# Side-chain preferences of a nanobody against a DUF1027 protein

The starting design was a 122-residue nanobody (VHH) modelled against a DUF1027 domain-containing protein from Bacillales. All structures and binding outcomes were computational estimates, and none was measured.

Target sequence: MVCIQNTCYEIVEDYREGFNEEAFKARYAEILSKYDYIVGDWGYEQLRLRGFFDDSQKNVPYDSKISTLREYIYEYCNFGCKYFVLKKIKN

Starting nanobody: EVQLVESGGGLVQPGGSLRLSCAASGFTISEAWMSWVRQAPGKGLEWIGEILTSGFILYNPSLKSLVTISRDNSKNTLYLQMNSLRAEDTATYYCTASLLGGGGSGPGGDYWGQGTTVTVSS

Modelled complex:
Amino acid sequence: MVCIQNTCYEIVEDYREGFNEEAFKARYAEILSKYDYIVGDWGYEQLRLRGFFDDSQKNVPYDSKISTLREYIYEYCNFGCKYFVLKKIKN
Amino acid sequence: EVQLVESGGGLVQPGGSLRLSCAASGFTISEAWMSWVRQAPGKGLEWIGEILTSGFILYNPSLKSLVTISRDNSKNTLYLQMNSLRAEDTATYYCTASLLGGGGSGPGGDYWGQGTTVTVSS
Repeated sequence: MVCIQNTCYEIVEDYREGFNEEAFKARYAEILSKYDYIVGDWGYEQLRLRGFFDDSQKNVPYDSKISTLREYIYEYCNFGCKYFVLKKIKN
Repeated sequence: EVQLVESGGGLVQPGGSLRLSCAASGFTISEAWMSWVRQAPGKGLEWIGEILTSGFILYNPSLKSLVTISRDNSKNTLYLQMNSLRAEDTATYYCTASLLGGGGSGPGGDYWGQGTTVTVSS
């Protein structure tokens, strides 16, 4: 579990030890709190964060739905780059 | 050599249940994203869900109440439990794998089994 700005997340995937708490907190922005998931990847020189919605969310862009995560990893994290997936903990 | 072999398909009556299996060889399933995809006769591919390397599972929300994905790492086998089956669930069911911890274009990974056919009919 990792918490920032009153939002807590469960680490649901940590591929090749891609999760770094200090890097995550340094790159985090409050706007990310609206998403159900945050994906971090090291596909280039520094950590990139991207939000995704649970597929049950209505009126959200197709490419922001978590079911498209595989396509995101394919395009931006080629060659088995490090990445992680966080799920927002609701309460 | 990577191989995925689905089994457990067959004829089932509406309201029935089936458990499909996908035996994997040539790689360790806990090191890959494993997924189930189906194709009804004359229709396109429909993603059912997938299990990440950690064991976390993502489901197609339209199917989430009807299916359960699981794996047995000691048997290198992926499972799909289907309940309350309807005629519209008649399809060929495919097991797929993405060996780079994700990746692959389309509704499944880079490696596909030959599929197993489920027919729901009274």

Numbering is sequential along each chain and follows no antibody scheme. Nanobody W33, in CDR1, lay against target L69, R70 and Y83. In CDR2, residues 52–54 gathered around target E13, E50 formed a salt bridge with target R70, and F56 covered target V12, Y37 and K87. Framework W47 and P61 met target S67 and D55, while the CDR3 backbone hydrogen-bonded to target R70 and Y83. Each mutant was compared with its parent, the best design up to that point.

## 1. G104I

G104, in CDR3, only grazed target R70, E71 and Y74. Set against the parent, the mutant was a weaker predicted binder and was dropped. It could not be placed reliably, so no contacts explained the loss.

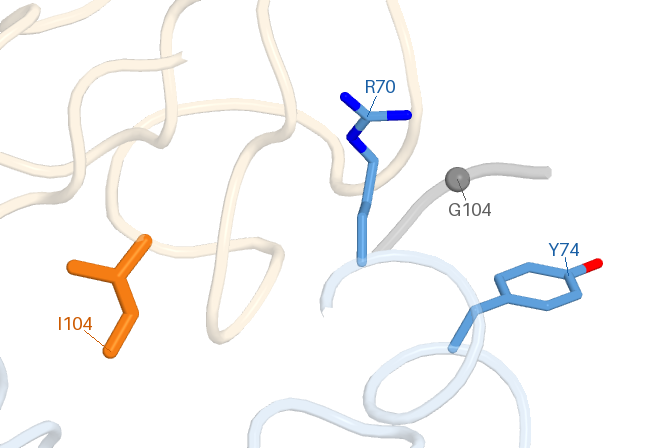
G104I overlaid on the parent's pose near target R70 and Y74, with the old residue gray, the new orange and target residues blue. These views use one predicted model apiece and draw its polar contacts as dashes; the text counts only contacts that most of the models share.

## 2. W33Y

W33 hydrogen-bonded to target E13 and Y83 and rested against L69, R70 and Y83. The result was poorer predicted binding. No dependable pose emerged, but tyrosine may have been unable to reproduce the indole's breadth and hydrogen-bond geometry.

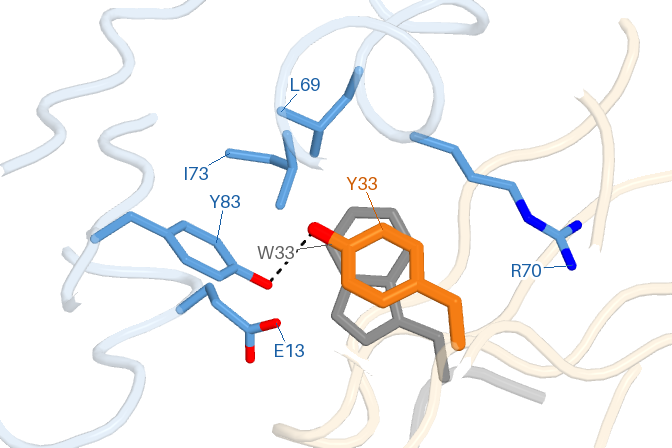
W33Y among target E13, L69, R70, I73 and Y83.

## 3. L58V and G108Q

L58, in CDR2, contacted target I66, while G108, in CDR3, brushed target R70. Relative to the parent, computed binding was far worse, and the pose was uncertain. The shorter valine may have fallen short of I66, but neither mutation was tested alone.

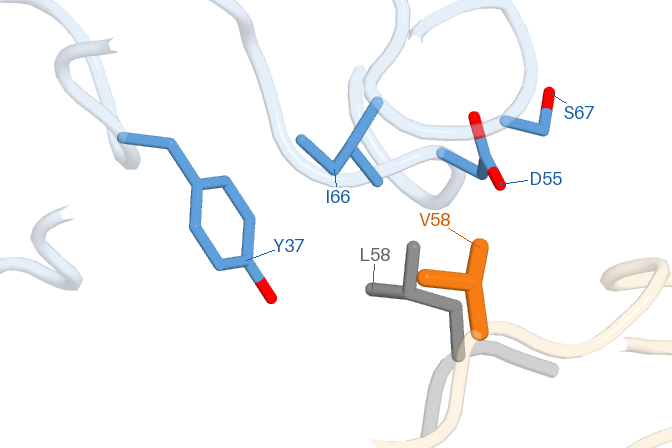
L58V with target Y37, D55, I66 and S67.

## 4. G109D

G109, in CDR3, made marginal contact with target R70. The mutation seemed to hurt predicted binding. An acid near an arginine might look attractive, but without a trustworthy pose there was no evidence that they paired.

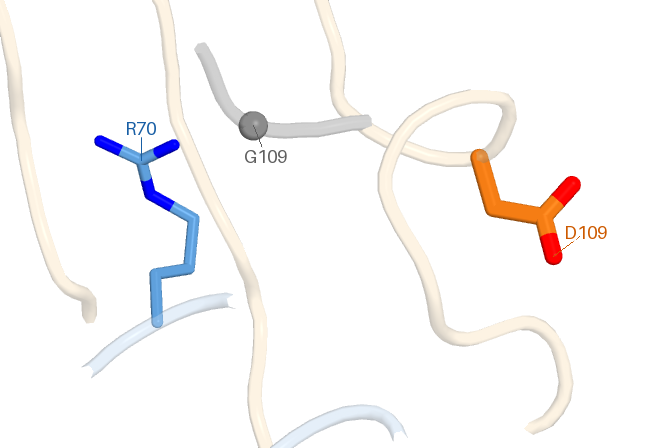
G109D overlaid on the parent's pose beside target R70.

## 5. L52R

L52 lay against target E13, on a strand. The mutant was predicted to be a weaker binder than the parent and had no reliable placement. Despite the nearby acid, a long, charged side chain may have been difficult to accommodate.

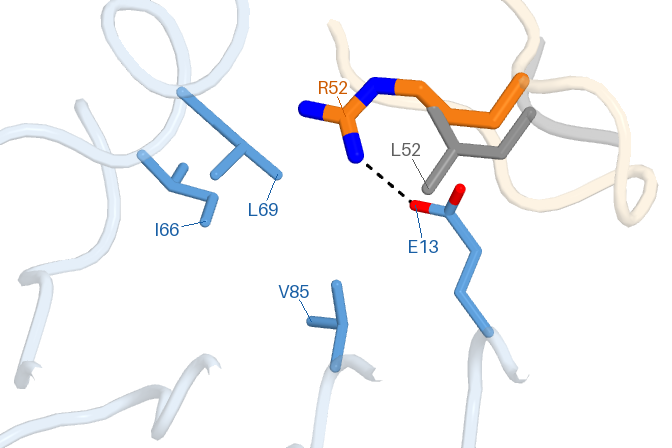
L52R with target E13, I66, L69 and V85.

## 6. S105F

S105, in CDR3, scarcely reached target Y74. The outcome was poorer computed binding. Phenylalanine can stack with tyrosine, but the model was too uncertain to show such a contact or explain the decline.

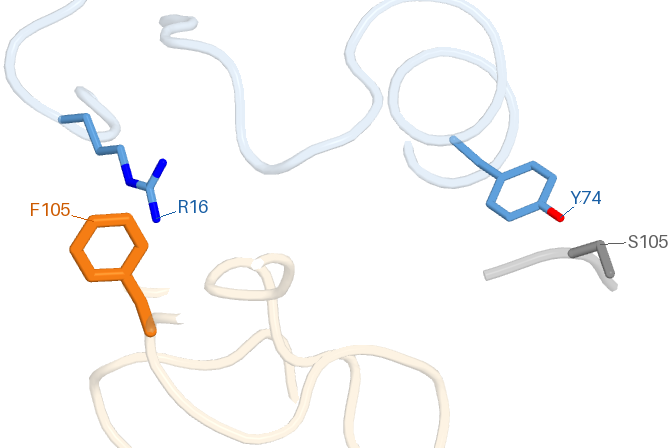
S105F overlaid on the parent's pose near target R16 and Y74.

## 7. L52Y

This mutation put an aromatic ring in place of the leucine touching target E13. Predicted binding was worse than the parent's. No convincing pose was obtained, although the rigid ring may have been too bulky for the site.

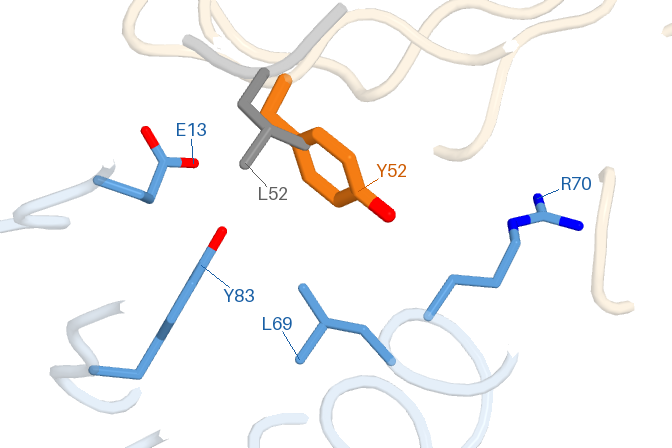
L52Y with target E13, L69, R70 and Y83.

## 8. P107Q

P107, in CDR3, hydrogen-bonded through its backbone to target R70. The mutation appeared neutral for predicted binding, and the starting design remained the parent. The pose shifted, Q107 held no consistent contact, and nanobody P61 reached target S56. The backbone bond was apparently dispensable or compensated.

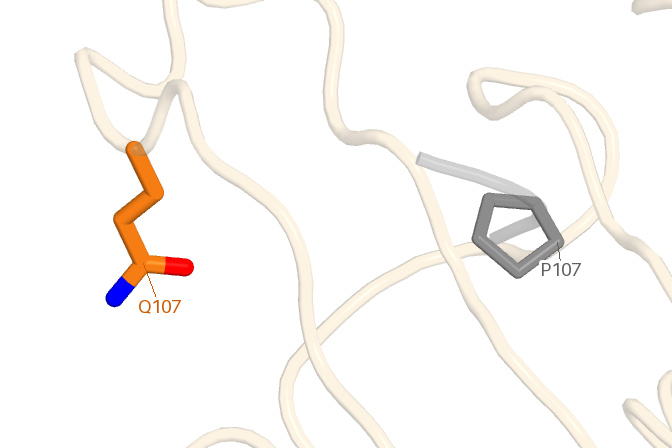
P107Q, with the parent overlaid on the new pose and no target residue close enough to draw.

## 9. L52M and G104L

L52 touched target E13, and G104 skimmed target R70, E71 and Y74. The double mutant was a stronger predicted binder and became the parent.

M52 contacted both target E13 and V85, whereas L104 had no stable partner. Nanobody P61 gained target S56, but the E50 salt bridge and P107 backbone bond to target R70 disappeared. Flexible, uncharged methionine may have fitted where arginine and tyrosine had not, although its effect could not be separated from that of G104L.

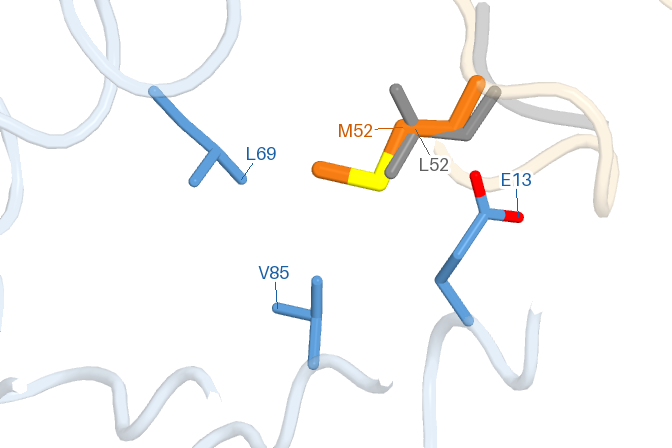
L52M with target E13, L69 and V85.

## 10. S98F

In the new parent, S98 of CDR3 touched and hydrogen-bonded to target R70. The result was improved predicted binding, and the mutation was retained. F98 lay across target R70, I73 and Y74, nanobody W33 gained I73, and nanobody E50 recovered its salt bridge. Covering this helical surface probably outweighed the lost hydrogen bond.

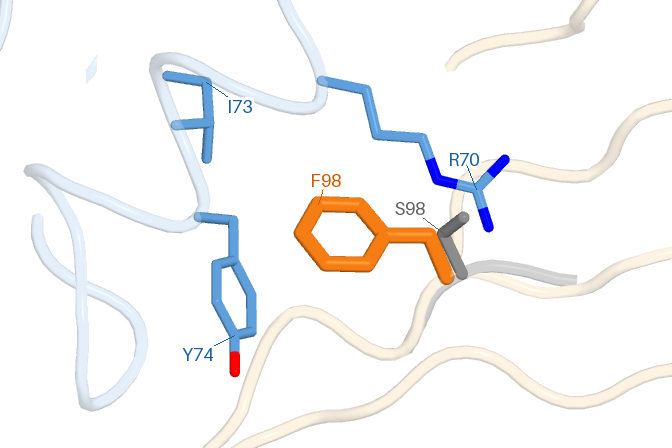
S98F with target R70, I73 and Y74.

## 11. W33F

W33 now contacted target L69, R70, I73 and Y83 and hydrogen-bonded to E13 and Y83. Against the parent, computed binding was worse. F33 kept L69, I73 and Y83 but lost R70 and both hydrogen bonds, while nanobody M52 lost target V85. Together with W33Y, this suggested that an aromatic ring alone was insufficient.

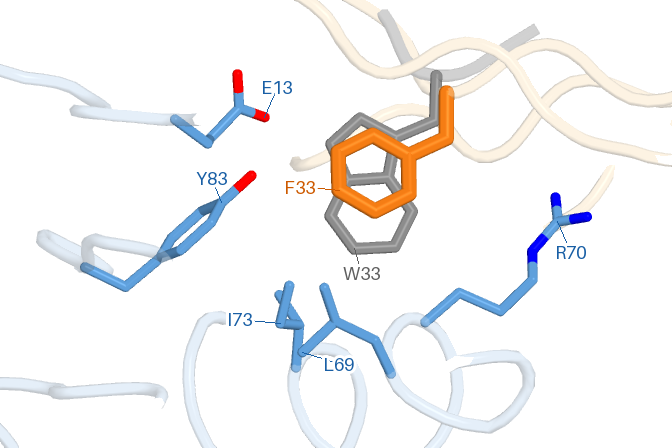
W33F among target E13, L69, R70, I73 and Y83.

## 12. S54T

S54 hydrogen-bonded to the backbone of target V12 and, through both backbone and side chain, to target E13. The mutation appeared to hurt predicted binding severely and left no credible pose. Threonine keeps the hydroxyl, so its extra methyl group may have crowded a closely fitted network.

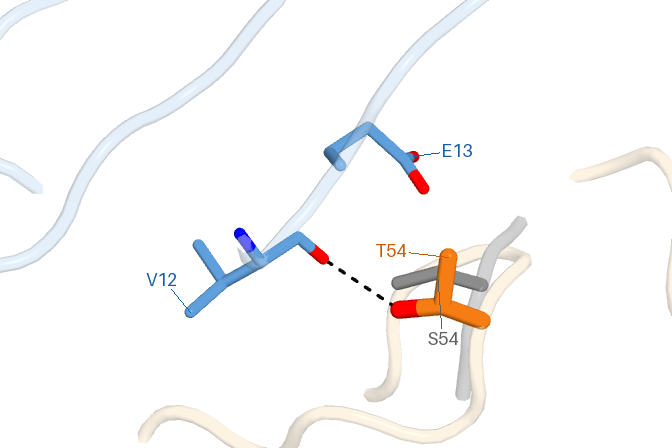
S54T with target V12 and E13.

## 13. G108R

G108 had no persistent target contact in this parent. The mutant was a far stronger predicted binder and was carried forward.

R108 hydrogen-bonded to the backbone of target I73, Y74 and C77 and lay against Y74, N78 and F79. Its guanidinium group probably suited the carbonyls exposed where the helix gave way to a loop, outweighing a lost backbone bond between nanobody L100 and target G80.

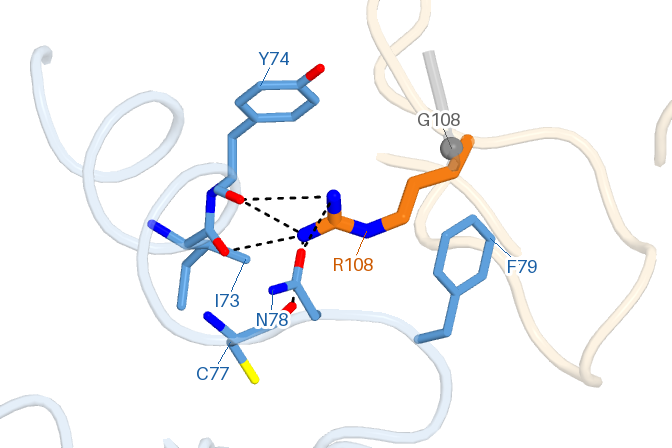
G108R with target I73, Y74, C77, N78 and F79.

## 14. S35V and T53A

S35, in CDR1, hydrogen-bonded to target R70, and T53 to target E13. The outcome was much poorer predicted binding.

V35 merely touched R70, and A53 kept only its backbone bond. Nanobody W33 and T96 also lost their hydrogen bonds to the target, while CDR3 gained contacts with target I73 and R16. Removing two hydroxyls probably disturbed the wider polar network, although each mutation's share was unknown.

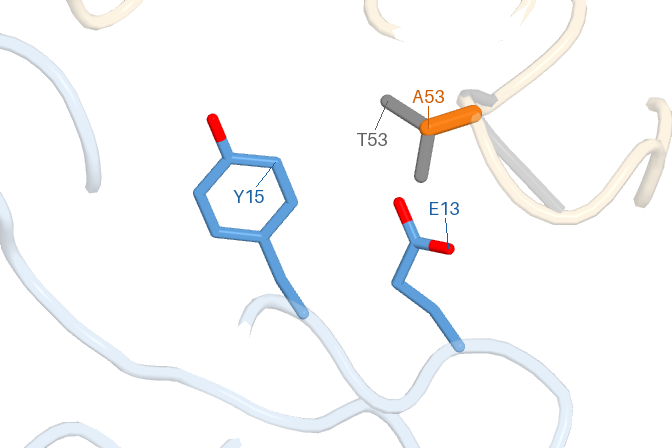
T53A with target E13 and Y15.

## 15. L100D

L100, in CDR3, rested on target Y15 and Y83. Computed binding was far worse than the parent's. D100 gained a hydrogen bond to target Y15 and a salt bridge to R16 but lost Y83. Losses elsewhere included the salt bridge from nanobody E50 to target R70. The new bonds probably could not repay the cost of replacing nonpolar packing with a charge.

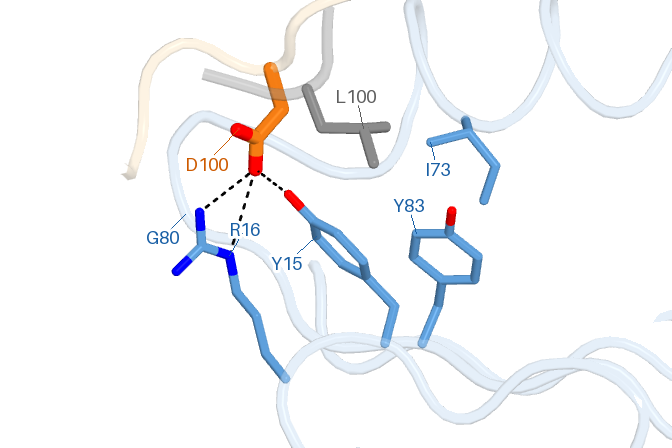
L100D with target Y15, R16, I73, G80 and Y83.

## 16. R108M

R108 bonded to the target backbone at I73, Y74 and C77 and touched Y74, N78 and F79. The mutation seemed to impair predicted binding. M108 lay against target I73, Y74 and N78 without hydrogen bonds, suggesting that length alone could not replace arginine's donor groups.

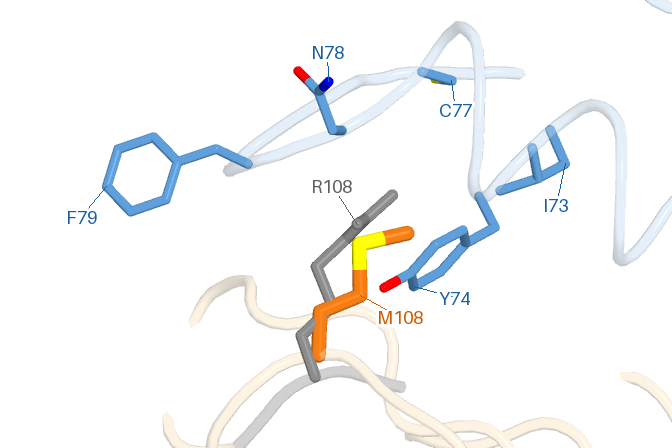
R108M with target I73, Y74, C77, N78 and F79.

## 17. F56Y

F56 covered target V12, Y37 and K87. The mutant was predicted to bind about as well as the parent and was not retained. Y56 kept those contacts and added hydrogen bonds to Y37 and K87, which perhaps only replaced bonds to water.

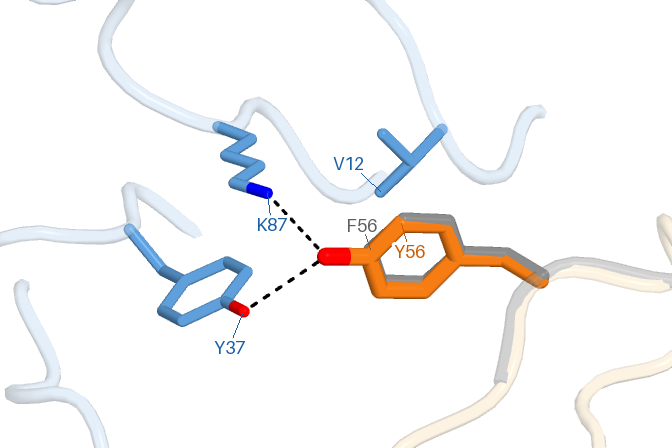
F56Y with target V12, Y37 and K87.

## 18. G106A

G106, in CDR3, lightly touched target F79. Predicted binding was essentially unaffected, and the parent was kept. A106 made no lasting contact, consistent with a peripheral position that tolerated a methyl group.

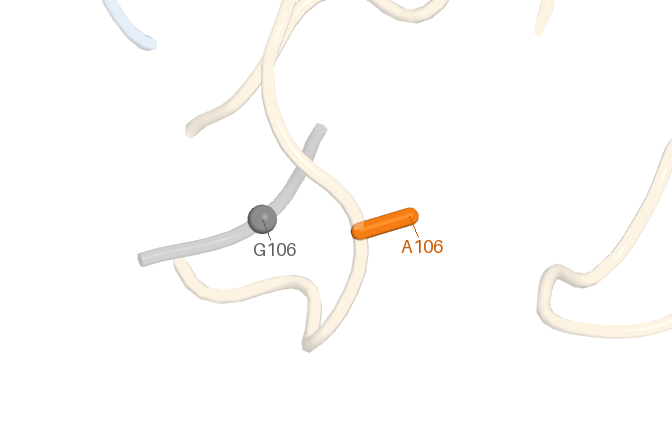
G106A, with no target residue close enough to draw.

## The final design and the target's preferences

The best design overall was mutant 13, which carried L52M, S98F, G104L and G108R. Its interface was modelled with confidence, and its predicted binding was far better than the starting design's.

Final nanobody: EVQLVESGGGLVQPGGSLRLSCAASGFTISEAWMSWVRQAPGKGLEWIGEIMTSGFILYNPSLKSLVTISRDNSKNTLYLQMNSLRAEDTATYYCTAFLLGGGLSGPRGDYWGQGTTVTVSS

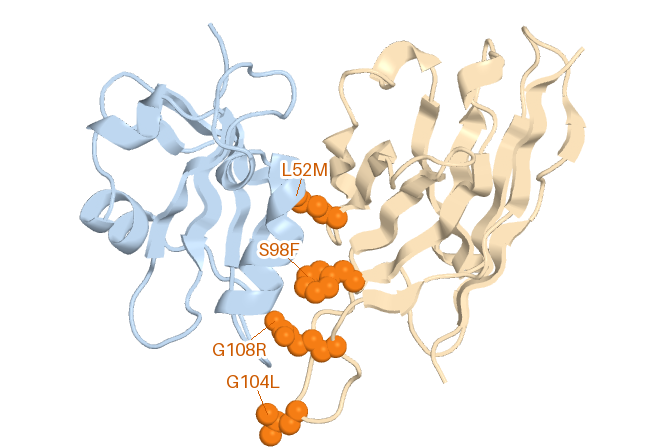
The final complex, with the target pale blue, the nanobody pale orange and side chains that differ from the start as orange spheres.

Along the target helix spanning L69 to Y74, the predictions favored a nanobody with tryptophan at 33, phenylalanine at 98 and arginine at 108 to engage the backbone at the helix end. Nanobody S35, E50, T96 and D110 supplied polar partners for target R70. At the target's strands, the favored arrangement was T53 and S54 bonding to target E13, a flexible nonpolar residue at 52, phenylalanine or tyrosine at 56, and leucine at 100.

The predictions disfavored smaller rings at 33, arginine or tyrosine at 52, threonine at 54, aspartate at 100 or 109, and the joint loss of hydroxyls at 35 and 53. Isoleucine at 104, phenylalanine at 105 and the L58V and G108Q pair also fared poorly in the starting background. Overall, they favored extending contact over the helix while preserving the polar network around target E13 and the nonpolar packing on target Y15 and Y83.